# A minibinder against the UPF0311 protein FsymDg_2471

The starting design was an 80-residue helical minibinder that lay across strands, loops and a helical stretch of its target, the Actinomycetes UPF0311 protein FsymDg_2471. Structures and changes in binding alike were computed, and none was measured.

Target sequence: MSETATDAGLDAALTVAEEFVYRAELSPPLAVGTGPFGTRLFFGFAGGRVTGRRINADVLADSGGDWVLIGLDGFGRIDVRGLWRTDDDATIYVQYTGLVEMNEAVGTALQTGGTTSHTDQYLSITLRFETGDERYAWLQRRVFVGRGRLVNGAIEFGVFRID

Starting design: HEETRREKNIKIAFAIILMFQGDSDDPDEALDEFAELLEDEQGFSEEEVEKVRKFLNDILEKAKKKGFKTKDDFVFALLR

Folding the sequences together gives this model.
Amino acid sequence: MSETATDAGLDAALTVAEEFVYRAELSPPLAVGTGPFGTRLFFGFAGGRVTGRRINADVLADSGGDWVLIGLDGFGRIDVRGLWRTDDDATIYVQYTGLVEMNEAVGTALQTGGTTSHTDQYLSITLRFETGDERYAWLQRRVFVGRGRLVNGAIEFGVFRID
Amino acid sequence: HEETRREKNIKIAFAIILMFQGDSDDPDEALDEFAELLEDEQGFSEEEVEKVRKFLNDILEKAKKKGFKTKDDFVFALLR
């Protein structure tokens, strides 16, 4: 790392720490349709998994989904709420927004249930959490970000804590 | 003809709409509905809608000439 934050005159370093991998399995979408804000689809959660050193959880089926808004500007706007159940029985409320680049690679992966690499598209989110379980209250005290890709018809994010 | 960024964005949006609009949607009906909604909901002028309609229809017609028949075939053609 630089000894100081000297490039471009930044006064503070931004640091991130790896936390977990989050894979969301999605049901076939329901189309709300095209309106004045773009095209709205709903991809409900069919399941999924969170795996990390400090948290291991299932994505609860039918607990929520992505209310994505597809624009004519080449991007979909991710809008998710859902629930995770940890292996040690905590319930975590998850909310995130973000952007997915809607290009040929993403379209093909959606059509075929295929896989993209992280460099095939912009796919990034910001996440926040709520829980009444003190073991996981640390999730409520930071901003989290994720970078993702499509993996065999699911969406997979590496999730990082901003410190 | 080299596609503009706007044409690519519209083509891919239409492909995704077609992909998820039911099992047996006619691509010509889907295009007609999409074009109408661009004008009615998104403020496209009549001239802009006709350009989009021609652009997408040319892709669908080429696919039909190659023997493509299913919704998945037409989505594949649009994602090229």

Binder helix 1 ran through the middle of the site, placing I12 and I16 on target M102 and F20 among target P29, L41, F43 and L110. Helix 2 met target T34 to P36, and helix 4 rested against target G107 and Q111. Each candidate was made from the running best and compared with it. Residues below are the binder's unless assigned to the target.

## Helices 1 and 2 along the target's loops

N9K+R80L was predicted to diminish binding sharply. N9 had rested on target D73 and G74, while R80 grazed target E104. The candidate could not be placed reliably, so no new contacts explain the loss.

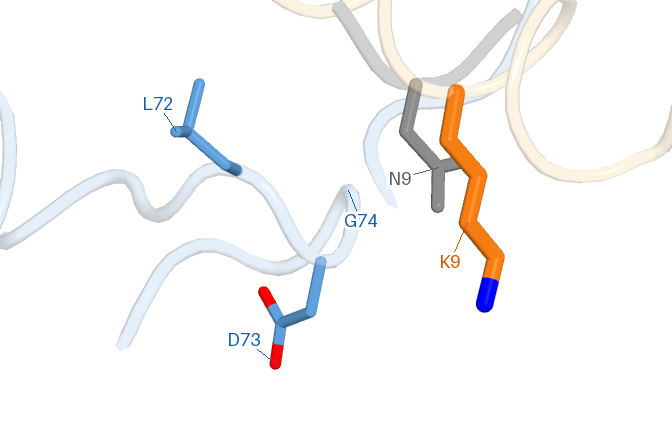
N9K beside target L72, D73 and G74, with the old side chain gray, the new one orange and target residues blue. Here and below, any dashes link polar atoms that lie close in one sampled model; the discussion ignores those that don't recur across predictions.

L37D+E41F+Q42Y+F76L was predicted to boost binding and became the running best. F41 added target T34 to the glutamate's contacts with target G35 and P36. Y42 exchanged a hydrogen bond to the backbone of target G35 for one to that of T39, and lay against target T34, G38 and L72. Positions 37 and 76 kept their partners. The rings plausibly covered this surface better, though no replacement was isolated.

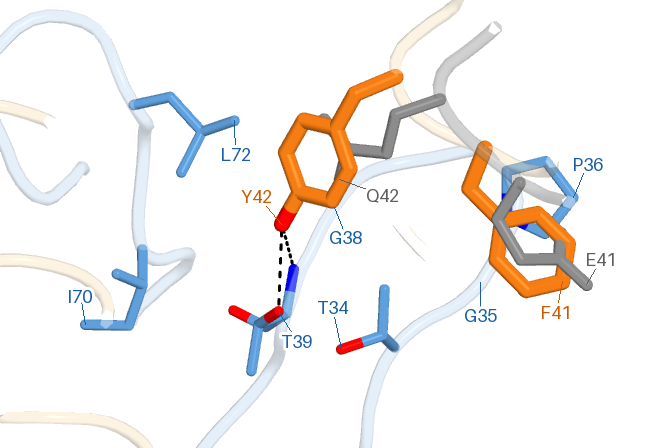
Q42Y and E41F near target T34, G35, P36, T39 and L72.

A large predicted loss of binding followed I12R+Y42H. R12 kept target N103 but left M102, whose nonpolar side chain probably suited isoleucine better. The shorter H42 retained only target L72 and lost the hydrogen bond.

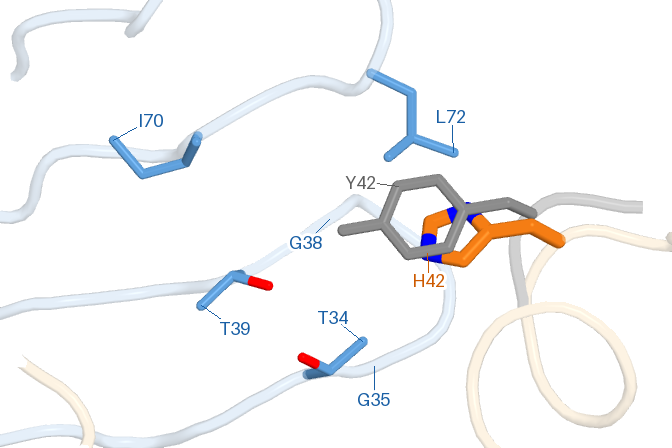
Y42H with target T34, G38, T39 and L72.

## Helix 4 and the target's helical stretch

L76R+L79V was predicted to diminish binding greatly. R76 still skimmed target Q111 and V79 still met target G107, but F20 lost target L110. These modest shifts hardly explain so large a drop.

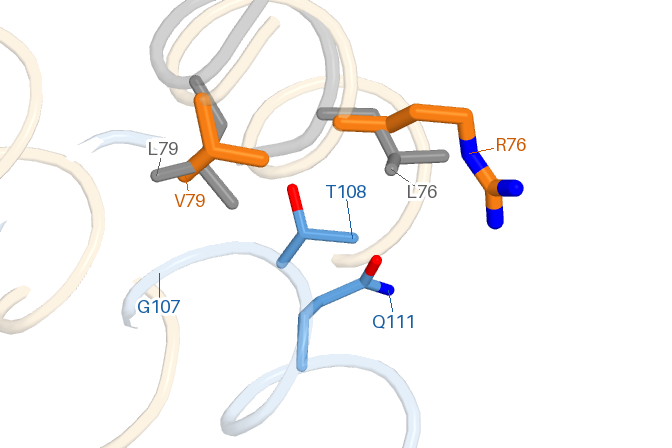
L79V and L76R facing target G107, T108 and Q111.

For I16G+L79Y, predicted binding fell steeply, and no dependable binding arrangement emerged. Glycine removed the side chain that had touched target M102 and may have loosened helix 1. Tyrosine may also have been too bulky beside target G107.

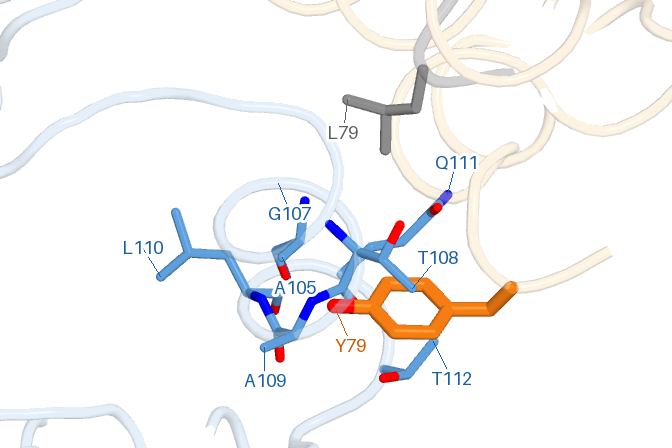
L79Y near target G107 and Q111, with the variant laid onto the earlier design's pose.

F34Y+V75E was predicted to diminish binding severely, and its position on the target was uncertain. F34 had touched target L72, and V75 target Q111. Adding a hydroxyl and a charge at these contacts may have been costly, since polar groups give up water on burial.

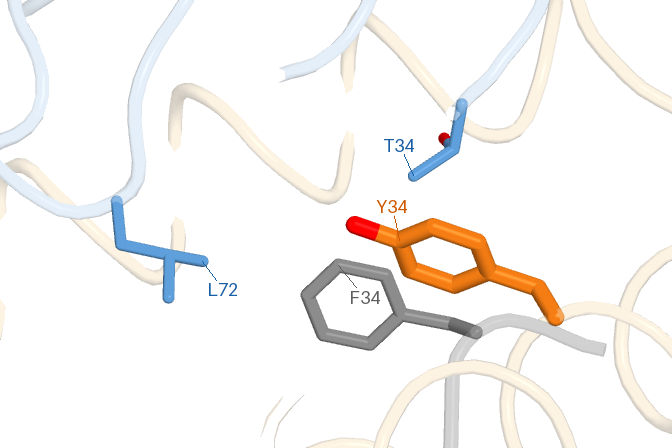
F34Y beside target T34 and L72.

## The nonpolar face of helix 1

N9H+A13F+D37S+L76N was predicted to diminish binding markedly. H9 lost the asparagine's hydrogen bond to the backbone of target D73. F13 reached target T39, I70 and L72, but I12 left target M102, I17 left target T39 and F34 left target L72, suggesting that the ring displaced its neighbours. Positions 37 and 76 kept their contacts.

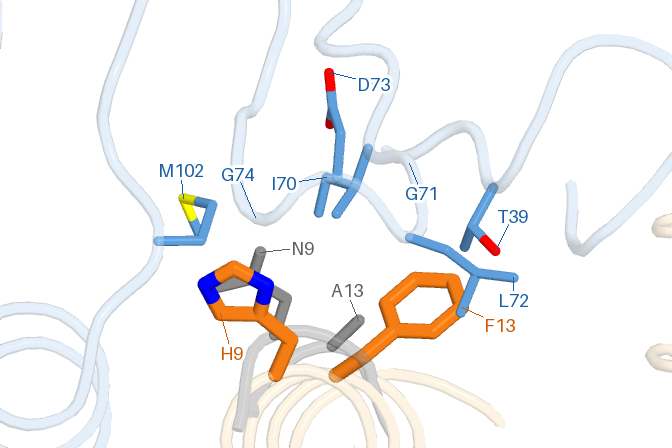
A13F and N9H near target T39, I70, L72 and D73.

With F20Y+F34Y, the prediction was for much weaker binding. Y20 stayed among target P29, L41 and F43 but lost L110, and Y34 only brushed target L72. The hydrogen bonds from N9 and Y42 also disappeared. Hydroxyls seemed ill suited to these nonpolar surroundings.

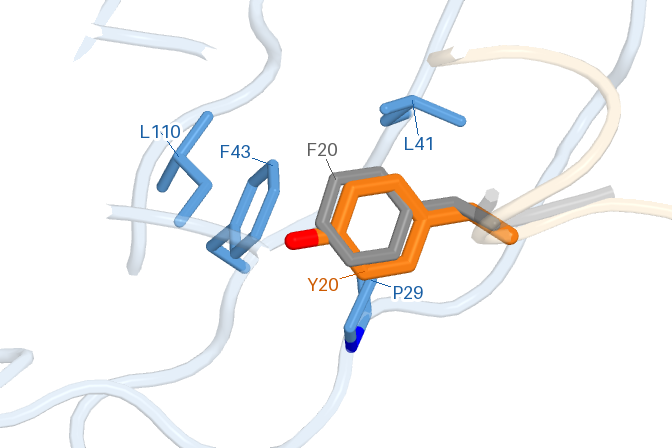
F20Y among target P29, L41, F43 and L110.

A13L+R80K was predicted to boost binding and was carried forward. L13 settled against target I70 and L72, which alanine had scarcely reached, while K80 had no lasting partner. N9 moved its hydrogen bond to the backbone of target L72, L38 gained that residue too, and I17 drew back from target T39. Leucine plausibly filled a gap without the crowding suspected for phenylalanine, although it was not tested alone.

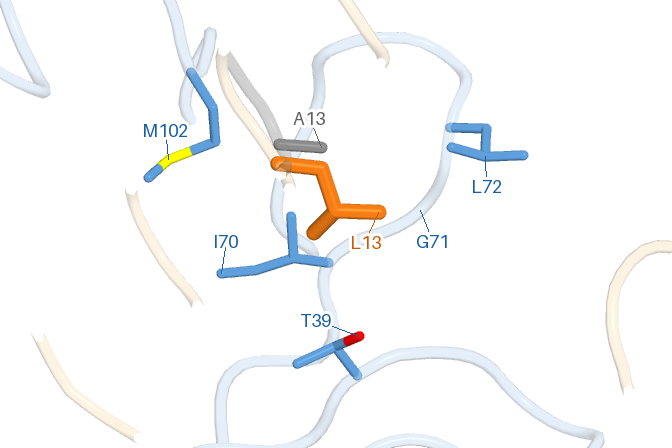
A13L near target T39, I70 and L72.

## The flanks of the central patch

I17A+D72K was predicted to diminish binding. A17 lost the isoleucine's light touch on target T34 and T39, and K72 rested on target Q111 without the aspartate's hydrogen bond. L13 also lost target I70 and F20 lost target F43, so I17 may have supported its neighbours.

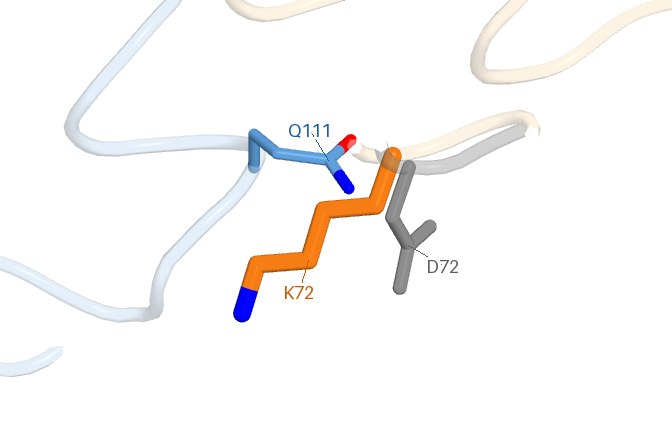
D72K beside target Q111.

Predicted binding dropped considerably with N9V+I17A+D37A+F41Y. V9 touched target L72 and G74, but its side chain could not form a hydrogen bond, and A17 again fell short of the target. A37 and Y41 preserved the earlier contacts, while F20 lost target L110 and L38 lost target L72.

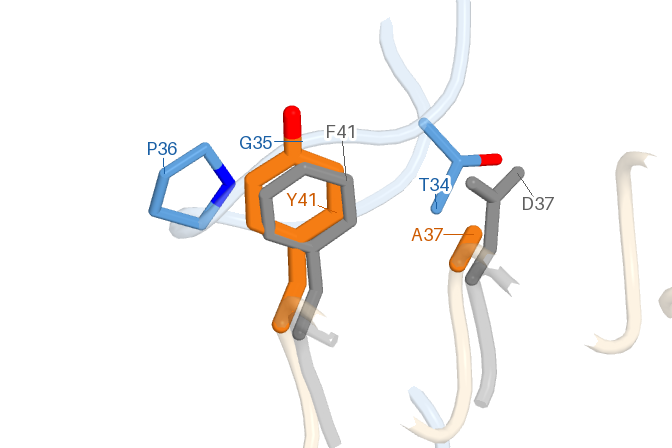
F41Y and D37A along target T34, G35 and P36.

I16F+F41H+L76K+L79W was predicted to diminish binding. F16 extended beyond target M102 to V106 and G107, and W79 added target E104. However, H41 lost target P36, K76 drew back from target Q111, and N9 and I12 each shed a contact. The added bulk apparently did not repay these losses.

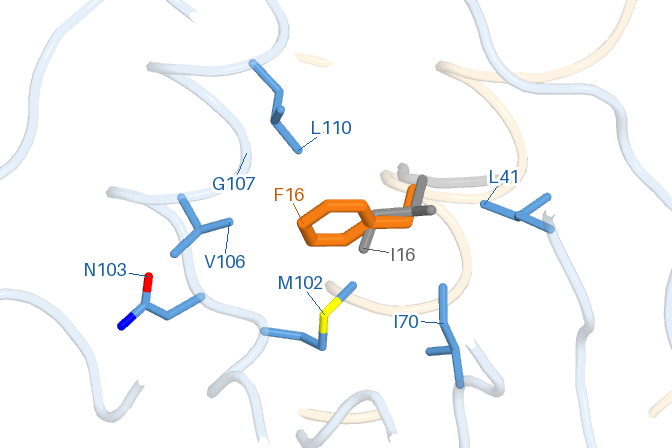
I16F near target M102, V106 and G107.

## The polar rim and adjoining loops

K8R+D72K left predicted binding essentially unchanged. R8 formed a salt bridge with target E104, which lysine had only grazed, while K72 again gave up the hydrogen bond to target Q111. E3 also approached the like-charged target E104, possibly offsetting the new attraction.

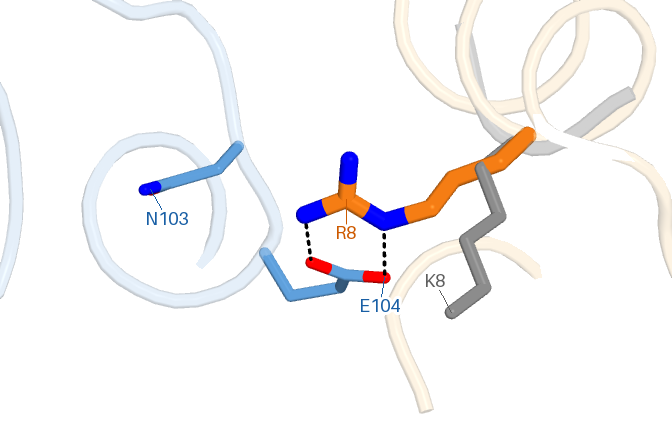
K8R beside target N103 and E104.

S45T+D72K was predicted to make little difference to binding. Position 45 had no steady partner before or after, and K72 leaned on target Q111 without a hydrogen bond. D72K thus seemed tolerated, pointing to I17A as the likelier cause when that pair lost ground.

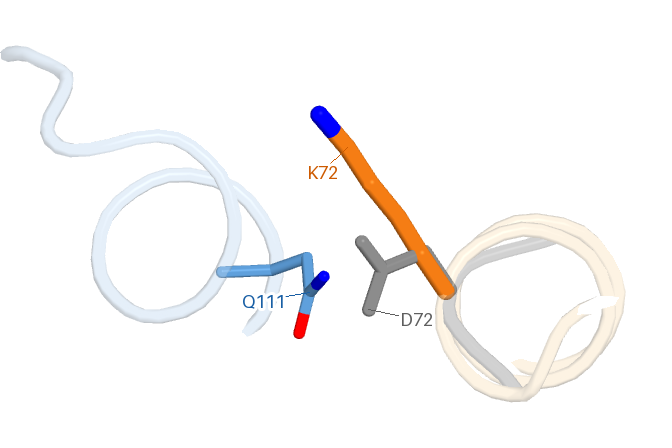
D72K next to target Q111.

I16Y+D37N was predicted to diminish binding substantially. Y16 kept target M102 and formed hydrogen bonds to the backbone of target N103 and G107, while N37 stayed on target T34. Yet N9 lost target G74 and M19 lost target L110, as though the ring had shifted helix 1.

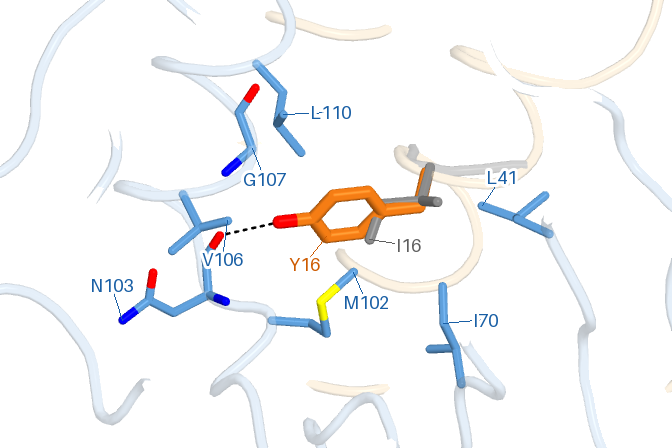
I16Y near target M102, N103, G107 and L110.

Binding was predicted to diminish with N9I+F44M. I9 lay against target L72, D73 and G74 but lacked the asparagine's hydrogen bond, and M44 had less contact with target L72 than phenylalanine did. F20 lost target F43, and Y42's renewed hydrogen bond to target T39 evidently did not compensate.

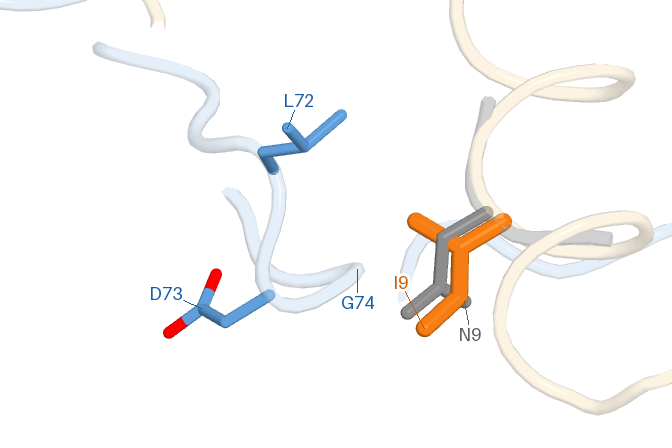
N9I beside target L72, D73 and G74.

K11R+Q21D was predicted to boost binding and became the running best. R11 formed a salt bridge with target E104, where lysine had made no steady contact, and K8 now formed one too. D21 touched target A31, as glutamine had. The paired positive charges offer a plausible explanation, but the two replacements were not separated.

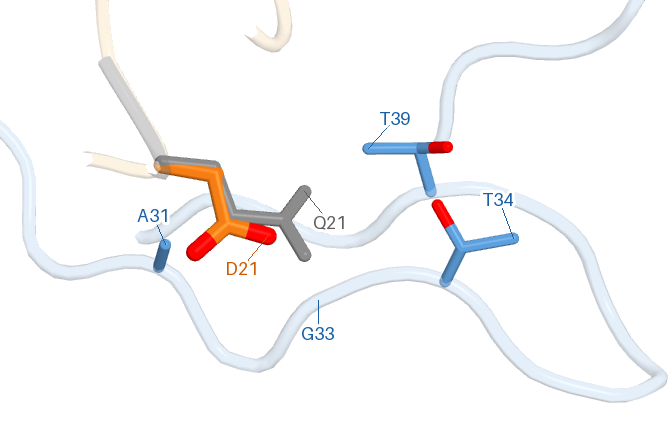
Q21D near target A31, G33, T34 and T39.

I16W+I17N+F20V+L76H was predicted to diminish binding heavily. W16 spread onto target L41, F43, V106, G107 and L110, while the smaller V20 gained target A31 but surrendered F43 and L110. N17 and H76 made only glancing contact. I12 lost target M102 and M19 lost target L110 and Q111, suggesting that tryptophan disrupted the surrounding fit.

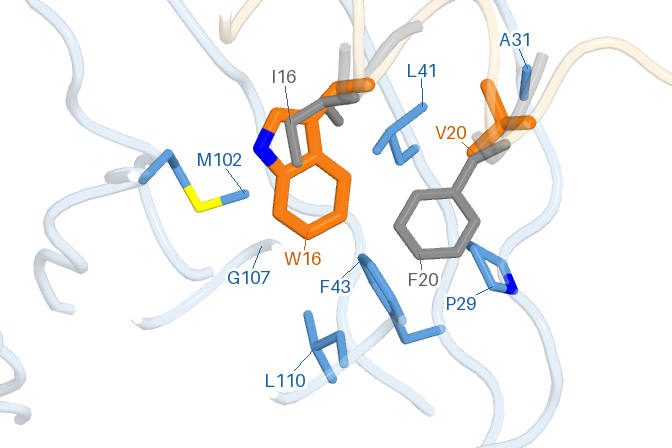
I16W and F20V among target P29, L41, F43, M102 and L110.

## The interface as a whole

The best design combined L37D+E41F+Q42Y+F76L, A13L+R80K and K11R+Q21D. It had a confidently modelled interface and was predicted to bind far better than the starting design.

Final design: HEETRREKNIRILFAIILMFDGDSDDPDEALDEFAEDLEDFYGFSEEEVEKVRKFLNDILEKAKKKGFKTKDDFVLALLK

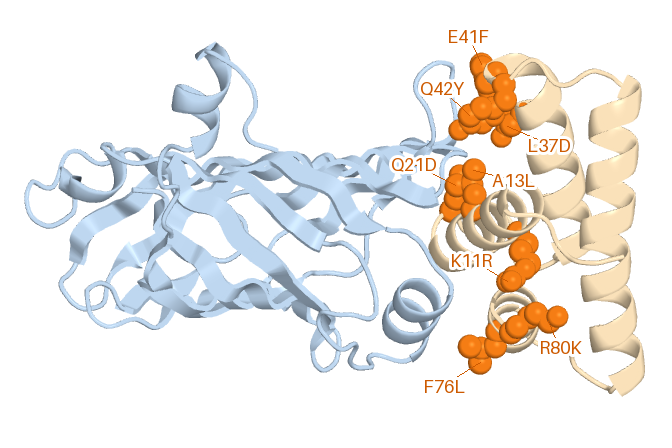
The final complex, with the target pale blue, the binder pale orange and side chains that differ from the start as orange spheres.

Because replacements always came in groups, preferences at single positions remain inferences. The predictions favor a nonpolar face on helix 1, with F20 among target P29, L41, F43 and L110, M19 on target L110, and medium aliphatic side chains at 12, 13 and 16 against target M102, I70 and L72. I17 seems worth keeping despite its light contact.

Around that face, they favor aromatic rings at 41, over target T34 to P36, and at 42 and 44, beside target L72. Asparagine at 9 offers a hydrogen bond to the target's backbone, and positive side chains at 8 and 11 complement target E104. On helix 4, they favor V75, L76 and L79 against target Q111 and G107, while position 72 appears to tolerate either charge.

The predictions argue against glycine or rings at 16, phenylalanine at 13, tyrosine at 20 or 34, charge at 12, 75 or 76, and replacing N9. Extra contacts from a bulky side chain repeatedly coincided with lost contacts nearby and weaker predicted binding.